# Substitutions in a minibinder against a Chloroflexota PP2C-type phosphatase

The binder covers a surface formed by β-strands and a neighboring helix on an Stp1/IreP family PP2C-type Ser/Thr phosphatase from Chloroflexota. The target sequence may represent a single domain of that protein. All structures and effects described here come from computational prediction and may differ from real binding.

Target sequence: MGFLQRLFQRKPARPRPRPVSLPLTRREPAGRRMRAGWSTDVGRQRQHNEDALLVVEANQDGDSPLPPFGLFILADGMGGHRSGEVASALATRMVARHILQQVYLAALYQRDHDAEQLPLKEVLVEAVNLANAAVATAVPGGGTTLICALMLGAQAYIANVGDSRAYLVSPEGLEQITRDHSLVDRLVELGQLTEAQAVNHPQKNVLYRAVGQGGVLEVDTFIHAIPPGHSLLLCSDGLWGMVDREEMTRIITTARSPQAACDALVAAANQAGGKDNISAILVEVPGEL

Starting minibinder, 63 residues: MKPYLIIALSKEKAEEIIKELGKARLLSDPLPIYDYKINKRYYGIPVAVDSEDDEIEVILDEE

Predicted structure:
């Protein structure tokens, strides 16, 4: 029995309440299609890539009862003896399993059944909590950041733990959606450091929230409509720590596709030194229909 | 009937599974999944089958 079979064959305890009901209508025009690109690289100084990416795109053609569906997950793993590789991979798969089961399959099944509805933010939090418990049990001493964007048409539901980031991208620049769960960002929030003091602070890489620590985990959630002609960028600190926002904006806005943008972002991080694993996911929402 | 997501390791295997199950059981087109750690694209096949289980199971086909 292979690794994926064990991960997906495990019969869970009775799941949380019945799947979330999505508003499935064929009276309106098909939702906006999205185009995504993603790229990841070990960088120039690390021996192993402990970042993990998981991408699901569906229903872009309008032949489904669901709106255009996108699930984009990025995890930056940490811990000795390659436990970060295992932690990040397990976390992305646990989140994907839960969201696909509770959102995507539930909506497909809903066509023939009434269902109790849960807010999508709560489904995302539940997914991250399941990943936290799974990593804590299976990967002692390992941990990971996790950022997840569930896109239904142009509406993004985002969950975040750690210092990976989500940005809204426009021609005018990048606007950070998420807040870093780093010690220095916490100290800035408490008024004990300025933002300038945090940039090269000796403890800039210390996190106060990560997946895999067990116990109660605070998960930040956001709901954000992505305007036409804008994009959503997810990235690990190997990108945002090496390439400033002005350069990221220029790369994204001049690229011929989201895939070309992600490849160029990774290349730019490596040109700047490639100090860490580098990962990017870029999701474009096209202009006015 | 209960919904399942059958994981196929290639597009060819996904098409084979759909032929064996019949399109009437297919809830939507196969769902492409990219997973970096194994550098592969999988296909999730959402199907409805009769099952005694109360819960959704995701089944993978290795090979």
């Amino acid at each position: 029995m292979g690794f994926l079979q064990r991960l997906f064959q495990r019969k869970p305890a009775r799941p949380r309440p019945r799947p979330v009901s999505l508003p499935l209508t064929r009276r309106e025009p098909a939702g906006r299609r999205m185009r995504a690109g993603w790229s990841t690289d070990v960088g120039r100084q690390r021996q192993h890539n402990e970042d993990a990416l998981l991408v699901v795109e569906a229903n872009q053609d309008g032949d489904s009862p669901l709106p255009p569906f996108g699930l984009f997950i990025l995890a930056d793993g940490m811990g000795g003896h390659r436990s970060g590789e295992v932690a990040s991979a397990l976390a992305t798969r646990m989140v994907a399993r839960h969201i696909l089961q509770q959102v995507y399959l539930a909506a497909l099944y809903q066509r023939d059944h009434d269902a109790e509805q849960l807010p999508l933010k709560e489904v995302l939090v539940e997914a991250v909590n399941l990943a936290n418990a799974a990593v804590a049990t299976a990967v002692p001493g390992g941990g990971t950041t996790l950022i997840c964007a569930l896109m239904l048409g142009a509406q993004a539901y985002i969950a975040n733990v750690g210092d990976s980031r989500a940005y809204l991208v426009s021609p005018e620049g990048l606007e950070q959606i998420t807040r870093d769960h780093s010690l220095v960002d916490r100290l800035v929030e408490l008024g004990q450091l300025t933002e300038a003091q945090a940039v090269n602070h000796p403890q800039k890489n210390v996190l106060y929230r990560a997946v895999g620590q067990g116990g109660v985990l605070e998960v930040d959630t956001f709901i954000h409509a992505i305007p036409p002609g804008h994009s959503l960028l997810l990235c690990s600190d190997g990108l945002w720590g090496m390439v400033d926002r002005e350069e990221m904006t220029r790369i994204i806005t001049t690229a011929r596709s989201p895939q070309a943008a992600c490849d160029a972002l990774v290349a730019a991080a490596n040109q700047a030194g490639g100090k860490d694993n580098i990962s990017a996911i870029l999701v474009e929402v096209p202009g006015e229909l | 009937m209960k919904p399942y997501l059958i994981i196929a390791l290639s597009k060819e295997k996904a098409e084979e599974i759909i032929k064996e199950l019949g399109k009437a059981r297919l809830l939507s087109d196969p769902l492409p999944i990219y997973d970096y750690k194994i550098n592969k694209r999988y296909y999730g096949i959402p199907v409805a089958v009769d099952s005694e289980d109360d819960e959704i199971e995701v089944i993978l086909d290795e090979e």

In the starting complex, binder residues 31 to 37 run alongside target L53 to A58, with backbone hydrogen bonds to target L53 and V55. Other binder residues rest against the helical stretch from target R93 to Y109. Each variant is built from, and compared with, the parent sequence, meaning the best design up to that point. Substituted positions always belong to the binder.

## Y to S at position 34

Binder Y34, in the third strand, lies against target W38 and pairs through its backbone with target V55. In essence, the substitution pushes predicted binding downward. The variant cannot be placed reliably, so its contacts are unknown. Serine probably offers too little surface to replace an aromatic ring against tryptophan. The parent sequence is kept.

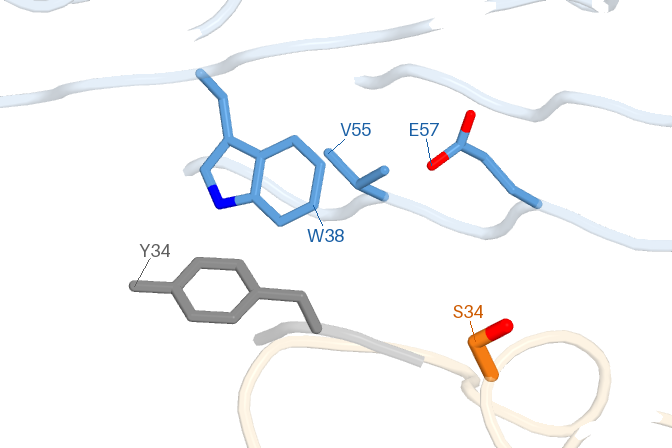
Y to S at position 34, overlaid on the parent pose, with the old side chain in gray, the new one in orange and target W38, V55 and E57 in blue. Throughout, dashed lines are the polar contacts of just the one model drawn; the text goes by what most predictions agree on, which may be fewer bonds.

## I to Y at position 33, D to N at 35, R to K at 41 and E to N at 57

In the third strand, binder I33 touches target L54 and V56, and binder D35 forms a salt bridge with target R93. Binder R41 has no persistent partner, and binder E57 grazes target R10. These substitutions reduce predicted affinity and are discarded. No dependable binding mode emerges. Crowding at position 33 or the missing charge at 35 could be responsible, but neither is tested alone.

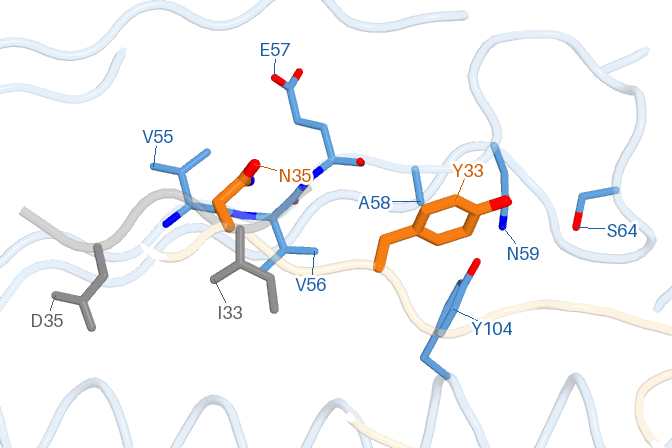
I to Y at position 33 and D to N at 35, overlaid on the parent pose near target V55 to N59, S64 and Y104.

## L to V at position 5, Y to I at 34, E to N at 57 and L to N at 60

Binder L5, in the first strand, contacts target L105, and binder Y34 contacts target W38 and V55. Binder E57 only brushes target R10, while binder L60 has no regular contact. The variant is classed as affinity-reducing in the prediction and is dropped. Its placement is again uncertain. Losing the ring at position 34 may matter, as with serine, although the other substitutions could contribute.

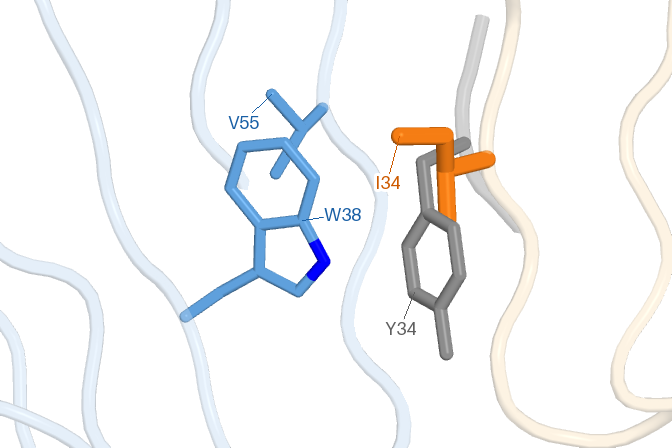
Y to I at position 34, with target W38 and V55.

## S to A at position 28

Binder S28, in a loop, hydrogen-bonds to target Y104 and touches target L108. The modelled interface after this substitution is plausibly more stable, and the variant becomes the parent sequence. Alanine gives up the hydrogen bond but keeps the L108 contact as the binder repositions. A methyl group may suit this largely nonpolar patch better than a hydroxyl, which must shed water to bind.

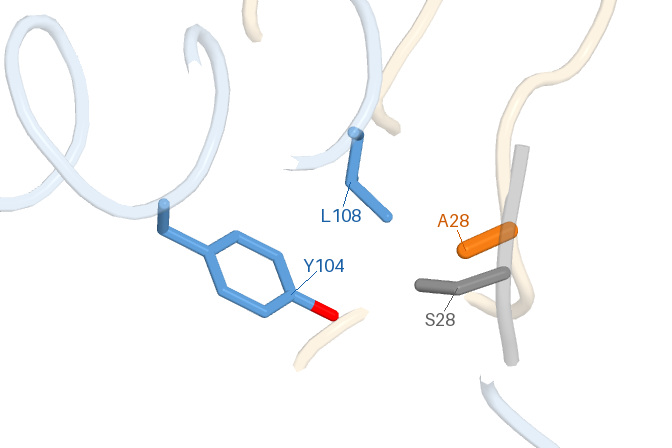
S to A at position 28, with target Y104 and L108.

## Y to S at position 36

Binder Y36, just beyond the third strand, touches target T40 and L53, hydrogen-bonds to target N49 and pairs with the backbone of target L53. The model suggests that serine leaves affinity much higher than before, and it is carried forward.

Binder S36 loses T40 and N49 but retains its interactions with L53 and adds a hydrogen bond to that residue's backbone. The binder moves, bringing its I59 against target R97. A small polar side chain probably fits the end of the paired strands better than a bulky ring.

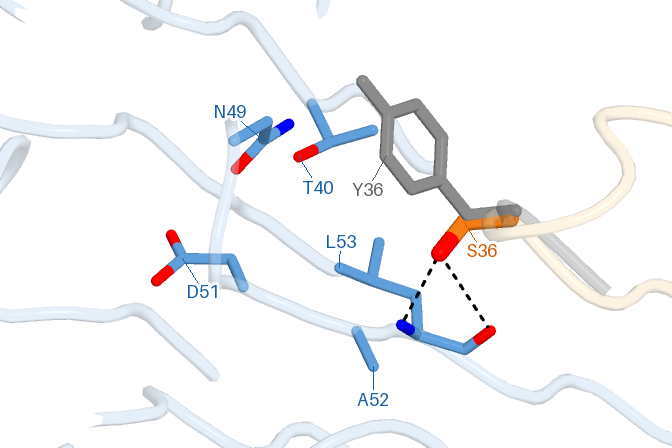
Y to S at position 36, with target T40, N49, D51, A52 and L53.

## L to V at position 5, S to D at 36 and D to N at 61

Binder L5 now reaches target L100 and L105, binder S36 engages target L53, and binder D61, in the tail, has no lasting contact. The predicted annotation is strongly affinity-reducing, so the parent sequence stands.

Binder D36 keeps the hydrogen bonds and adds contacts with target T40 and A52, but V5 retains only target L105. In the altered pose, binder L31 leaves target L100 and binder I59 leaves target R97, despite gains elsewhere on the helix. Shortening residue 5 or placing a carboxylate near target D51 could each be costly.

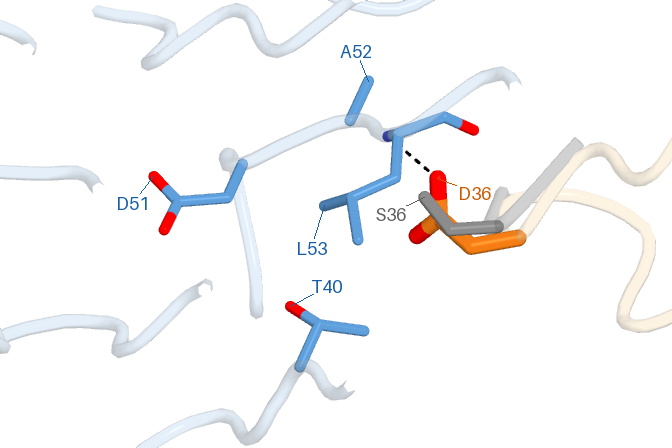
S to D at position 36, with target T40, D51, A52 and L53.

## K to R at position 19, L to A at 31 and P to K at 32

Binder K19, in a helix, does not engage the target. In the third strand, binder L31 touches target V56, A58, L100 and Y104, and binder P32 skims target V55 to E57. Together, the substitutions push predicted binding upward, and all are retained.

Binder R19 remains uninvolved and A31 keeps only target Y104, while K32 pairs with the backbone of target E57. The binder resettles, its P46 meeting target Y104 and its D29 approaching the like-charged target D61. Longer strand pairing may outweigh the lost nonpolar contacts, but the individual contributions are unresolved.

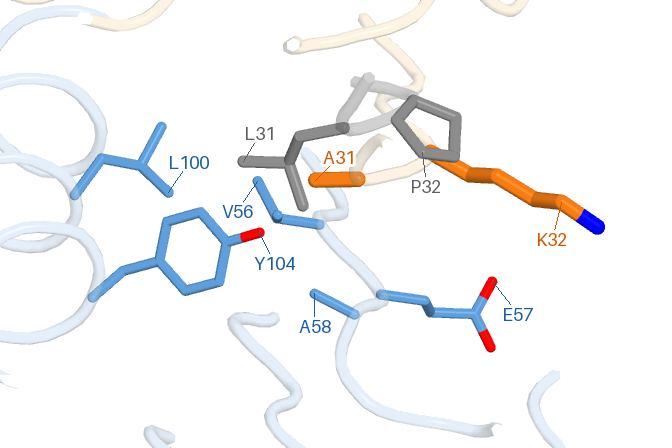
L to A at position 31 and P to K at 32, with target V56, E57, A58, L100 and Y104.

## I to P at position 56

Binder I56, in a loop, contacted target Q101 at the outset but now only grazes target K11. The substitution enhances predicted affinity and enters the parent sequence. Proline rests against target Q101 and L105 and forms a backbone hydrogen bond to Q101. With the accompanying movement, binder L5 gains target L100 and Y104, while binder A31 leaves Y104. Proline's restricted backbone may hold the loop in a shape that fits the helix.

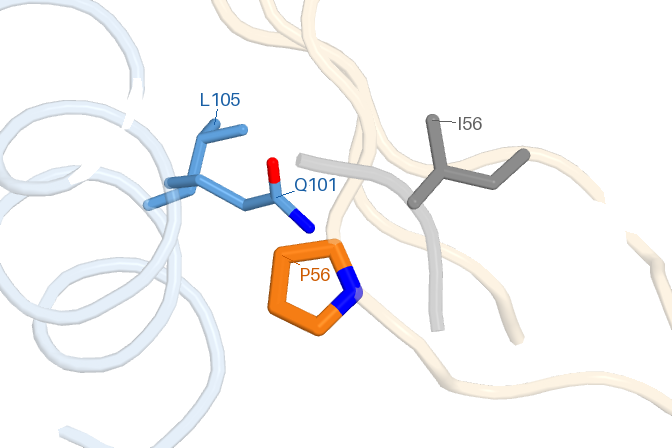
I to P at position 56, with the earlier binder overlaid on the new pose beside target Q101 and L105.

## E to R at position 57

Binder E57, in the fifth strand, makes glancing contact with target Q101 and L105. The prediction classes the arginine variant as affinity-reducing, and it is set aside. Arginine also makes only marginal contacts, now including target F8, and binder M1 loses target Y109 as the pose changes. Reversing the charge may be unfavorable near an arginine-rich surface, though the contacts do not establish this.

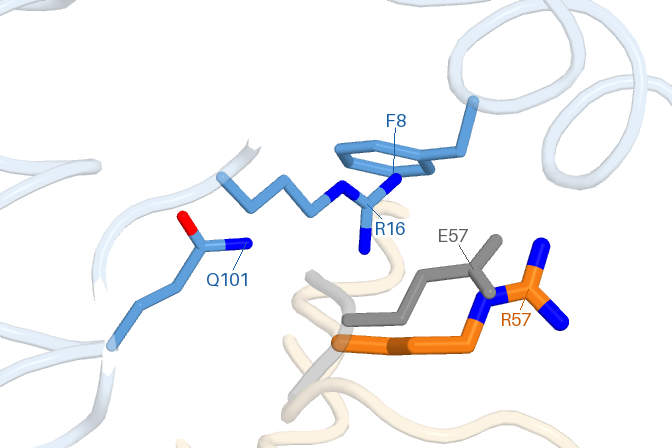
E to R at position 57, with target F8, R16 and Q101.

## Y to H at position 4, L to V at 5, I to V at 33 and V to I at 58

Binder Y4 brushes target L105, binder L5 contacts target L100, Y104 and L105, and binder I33 touches target V56. Binder V58, in the fifth strand, lies against target R97 and Q101, with a backbone hydrogen bond to R97. The modelled interface is plausibly far less stable, and the variant is rejected.

Binder H4 and V33 preserve the earlier contacts, but V5 reaches only target L105 and I58 disengages. The displaced binder also loses contact between its M1 and target Y109, and between its P56 and target Q101. Even these conservative substitutions appear, in combination, to loosen the fit along the helix.

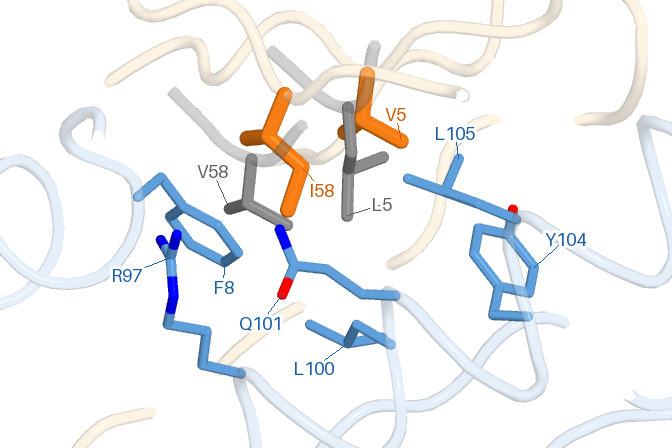
V to I at position 58 and L to V at 5, with target F8, R97, L100, Q101, Y104 and L105.

## L to V at position 26, A to L at 48, L to F at 60 and E to D at 62

Binder L26, A48 and L60 lie in strands and E62 in the tail, all without consistent target contacts. The model suggests that the substitutions leave affinity higher than before, and they are adopted together.

Binder V26 remains uninvolved, L48 reaches target Y109, and F60 lies against target R93 and R97. Binder D62 forms a salt bridge with target R93, and binder E63 now bridges to both arginines, although P56 loses its hydrogen bond to target Q101. An aromatic ring and carboxylates both complement arginine, which may explain the gain, but no substitution is isolated.

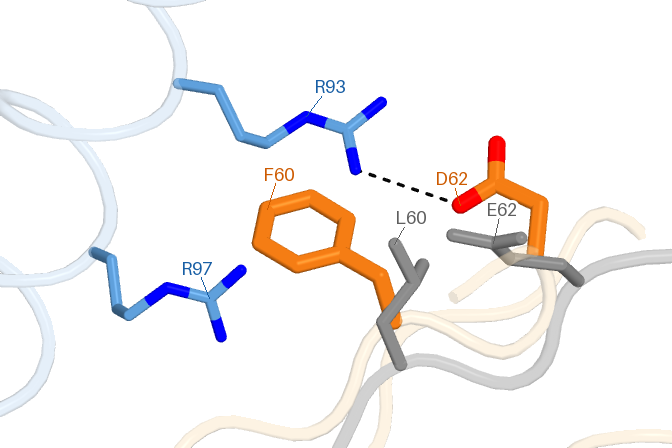
L to F at position 60 and E to D at 62, with target R93 and R97.

## E to A at position 55

Binder E55 sits in a loop with no sustained target contact. The predicted annotation for alanine is strongly affinity-reducing, and glutamate stays. Alanine makes no contact either, yet the binder shifts, its V58 no longer rests against target R97, and its E63 loses the salt bridges. The effect seems indirect, and local contacts do not explain it.

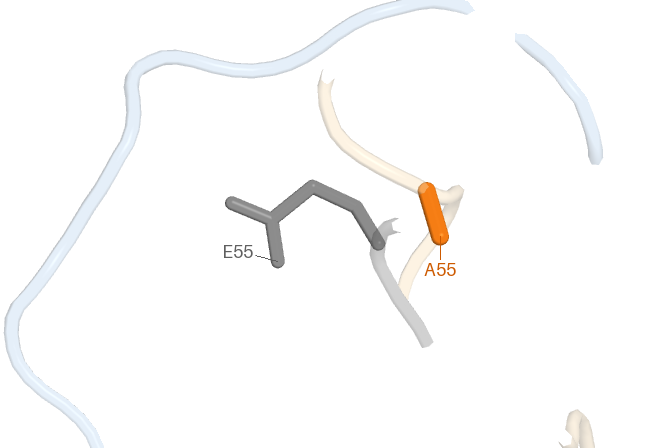
E to A at position 55, with the earlier binder overlaid on the new pose and no target residue close enough to draw.

## K to E at position 23

Binder K23 occupies a loop and does not engage the target. Reversing its charge moves predicted binding essentially nowhere, so the parent sequence is kept. Glutamate likewise finds no partner. Elsewhere, binder P3 gains target L105 and binder A31 gains target A58, while binder V58 no longer lies against target R97. Charge here probably matters little.

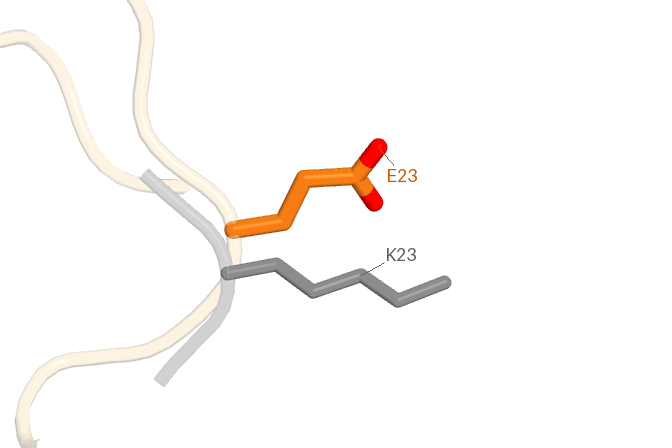
K to E at position 23, with no target residue close enough to draw.

## K to G at position 32, Y to F at 34, R to E at 41 and D to N at 54

Binder K32 and Y34 pair with the backbones of target E57 and V55, respectively. Binder Y34 and R41 both touch target W38, and binder D54, in a loop, forms a salt bridge with target R111. The substitutions sharply reduce predicted affinity and are not retained. The variant has no trustworthy placement. Glycine could weaken the strand, and the charge changes could disrupt other contacts, so the result cannot be attributed to the missing tyrosine hydroxyl.

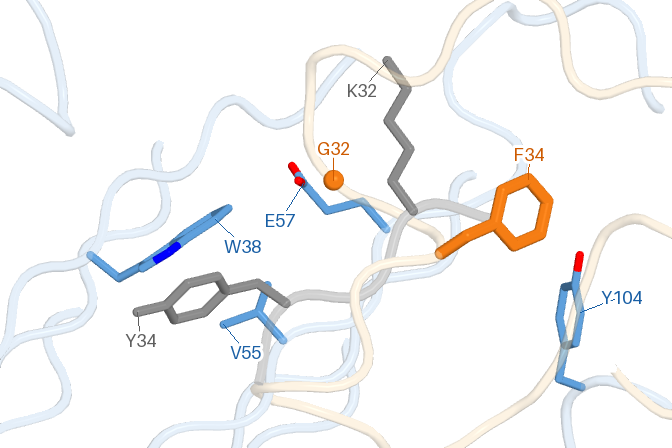
Y to F at position 34 and K to G at 32, overlaid on the parent pose near target W38, V55, E57 and Y104.

## E to P at position 55

Binder E55 still has no regular partner on the target. The proline variant is classed as affinity-neutral in the prediction and is not adopted. Proline adds no persistent contact. Since it removes the charge just as alanine does, charge loss alone is unlikely to explain the alanine result. Loop conformation may matter more.

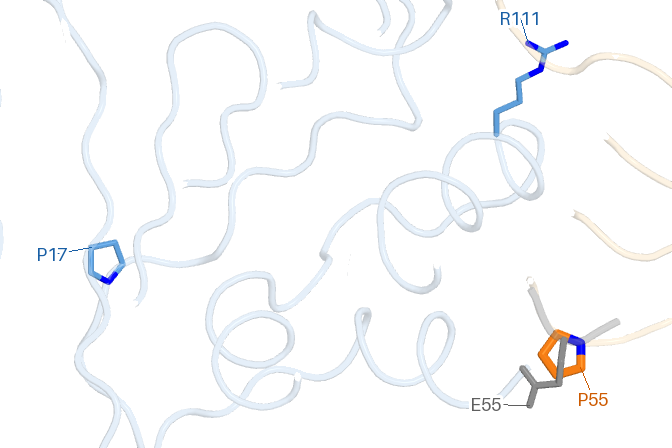
E to P at position 55, with target P17 and R111.

## K to P at position 32, R to E at 41, P to F at 56 and F to L at 60

Binder K32 pairs with target E57, and binder R41 touches target W38. Binder P56 contacts target Q101 and L105, and binder F60 contacts target R93 and R97. The modelled interface is plausibly much less stable, leaving the parent sequence unchanged.

Binder P32 keeps the backbone hydrogen bond, but E41 and F56 only graze target W38 and Q101, respectively, and L60 disengages. As the binder moves, its V58 leaves target R97 and its L5 leaves target Y104. These losses probably outweigh new helix contacts from binder P3 and P46, with no single substitution shown to be responsible.

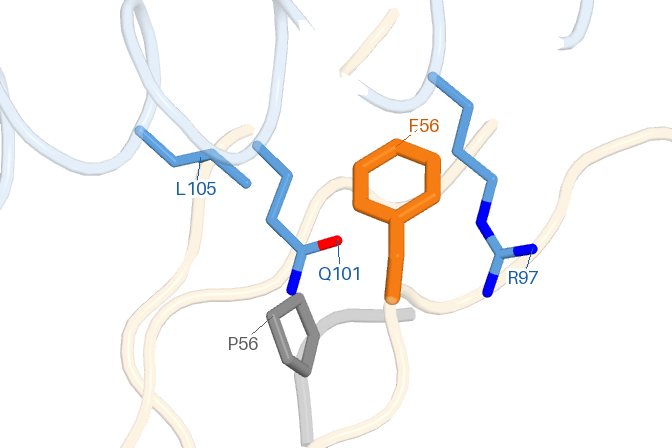
P to F at position 56, with the earlier binder overlaid on the new pose beside target R97, Q101 and L105.

## The resulting design and the target's preferences

The best design is the variant that introduces V26, L48, F60 and D62, having inherited R19, A28, A31, K32, S36 and P56. It is predicted to bind far better than the starting design, with a confidently modelled interface.

Final sequence: MKPYLIIALSKEKAEEIIRELGKARVLADPAKIYDSKINKRYYGIPVLVDSEDDEPEVIFDDE

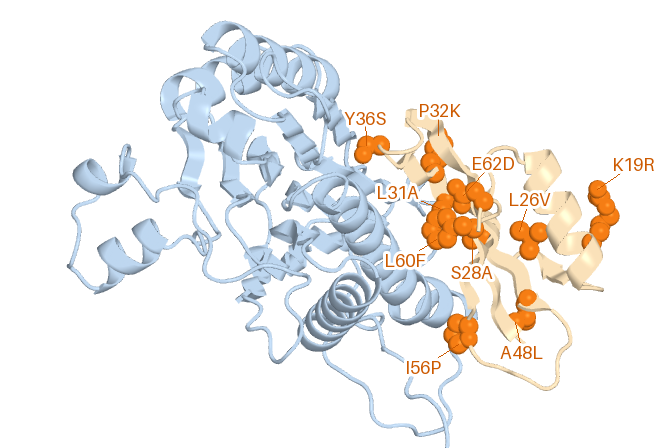
The final complex, with the target in pale blue, the binder in pale orange and side chains that differ from the start as orange spheres.

The predictions favor a binder strand whose positions 32, 34 and 36 pair with the backbones of target E57, V55 and L53. Along it, they favor tyrosine at 34 against target W38 and a small, uncharged serine at 36. The best design also keeps binder I33 against target V56 and binder R41 against target W38.

On the helix, the predictions favor nonpolar side chains against target L100, Y104, L105, L108 and Y109, supplied chiefly by binder L5, A28, L48 and P56. Binder V58 and F60 cover target R97, and acidic binder residues 35, 54, 62 and 63 complement target R93, R97 and R111. Apart from A28, S36 and P56, these choices are untested in isolation.

The predictions disfavor serine at 34, tyrosine at 36, alanine at 55 and arginine at 57. Valine at 5 and glutamate at 41 also warrant caution, although they appear only in combination with other substitutions. Extra contacts are not always favored: at positions 28 and 36, a smaller side chain gives up a hydrogen bond and still improves predicted binding.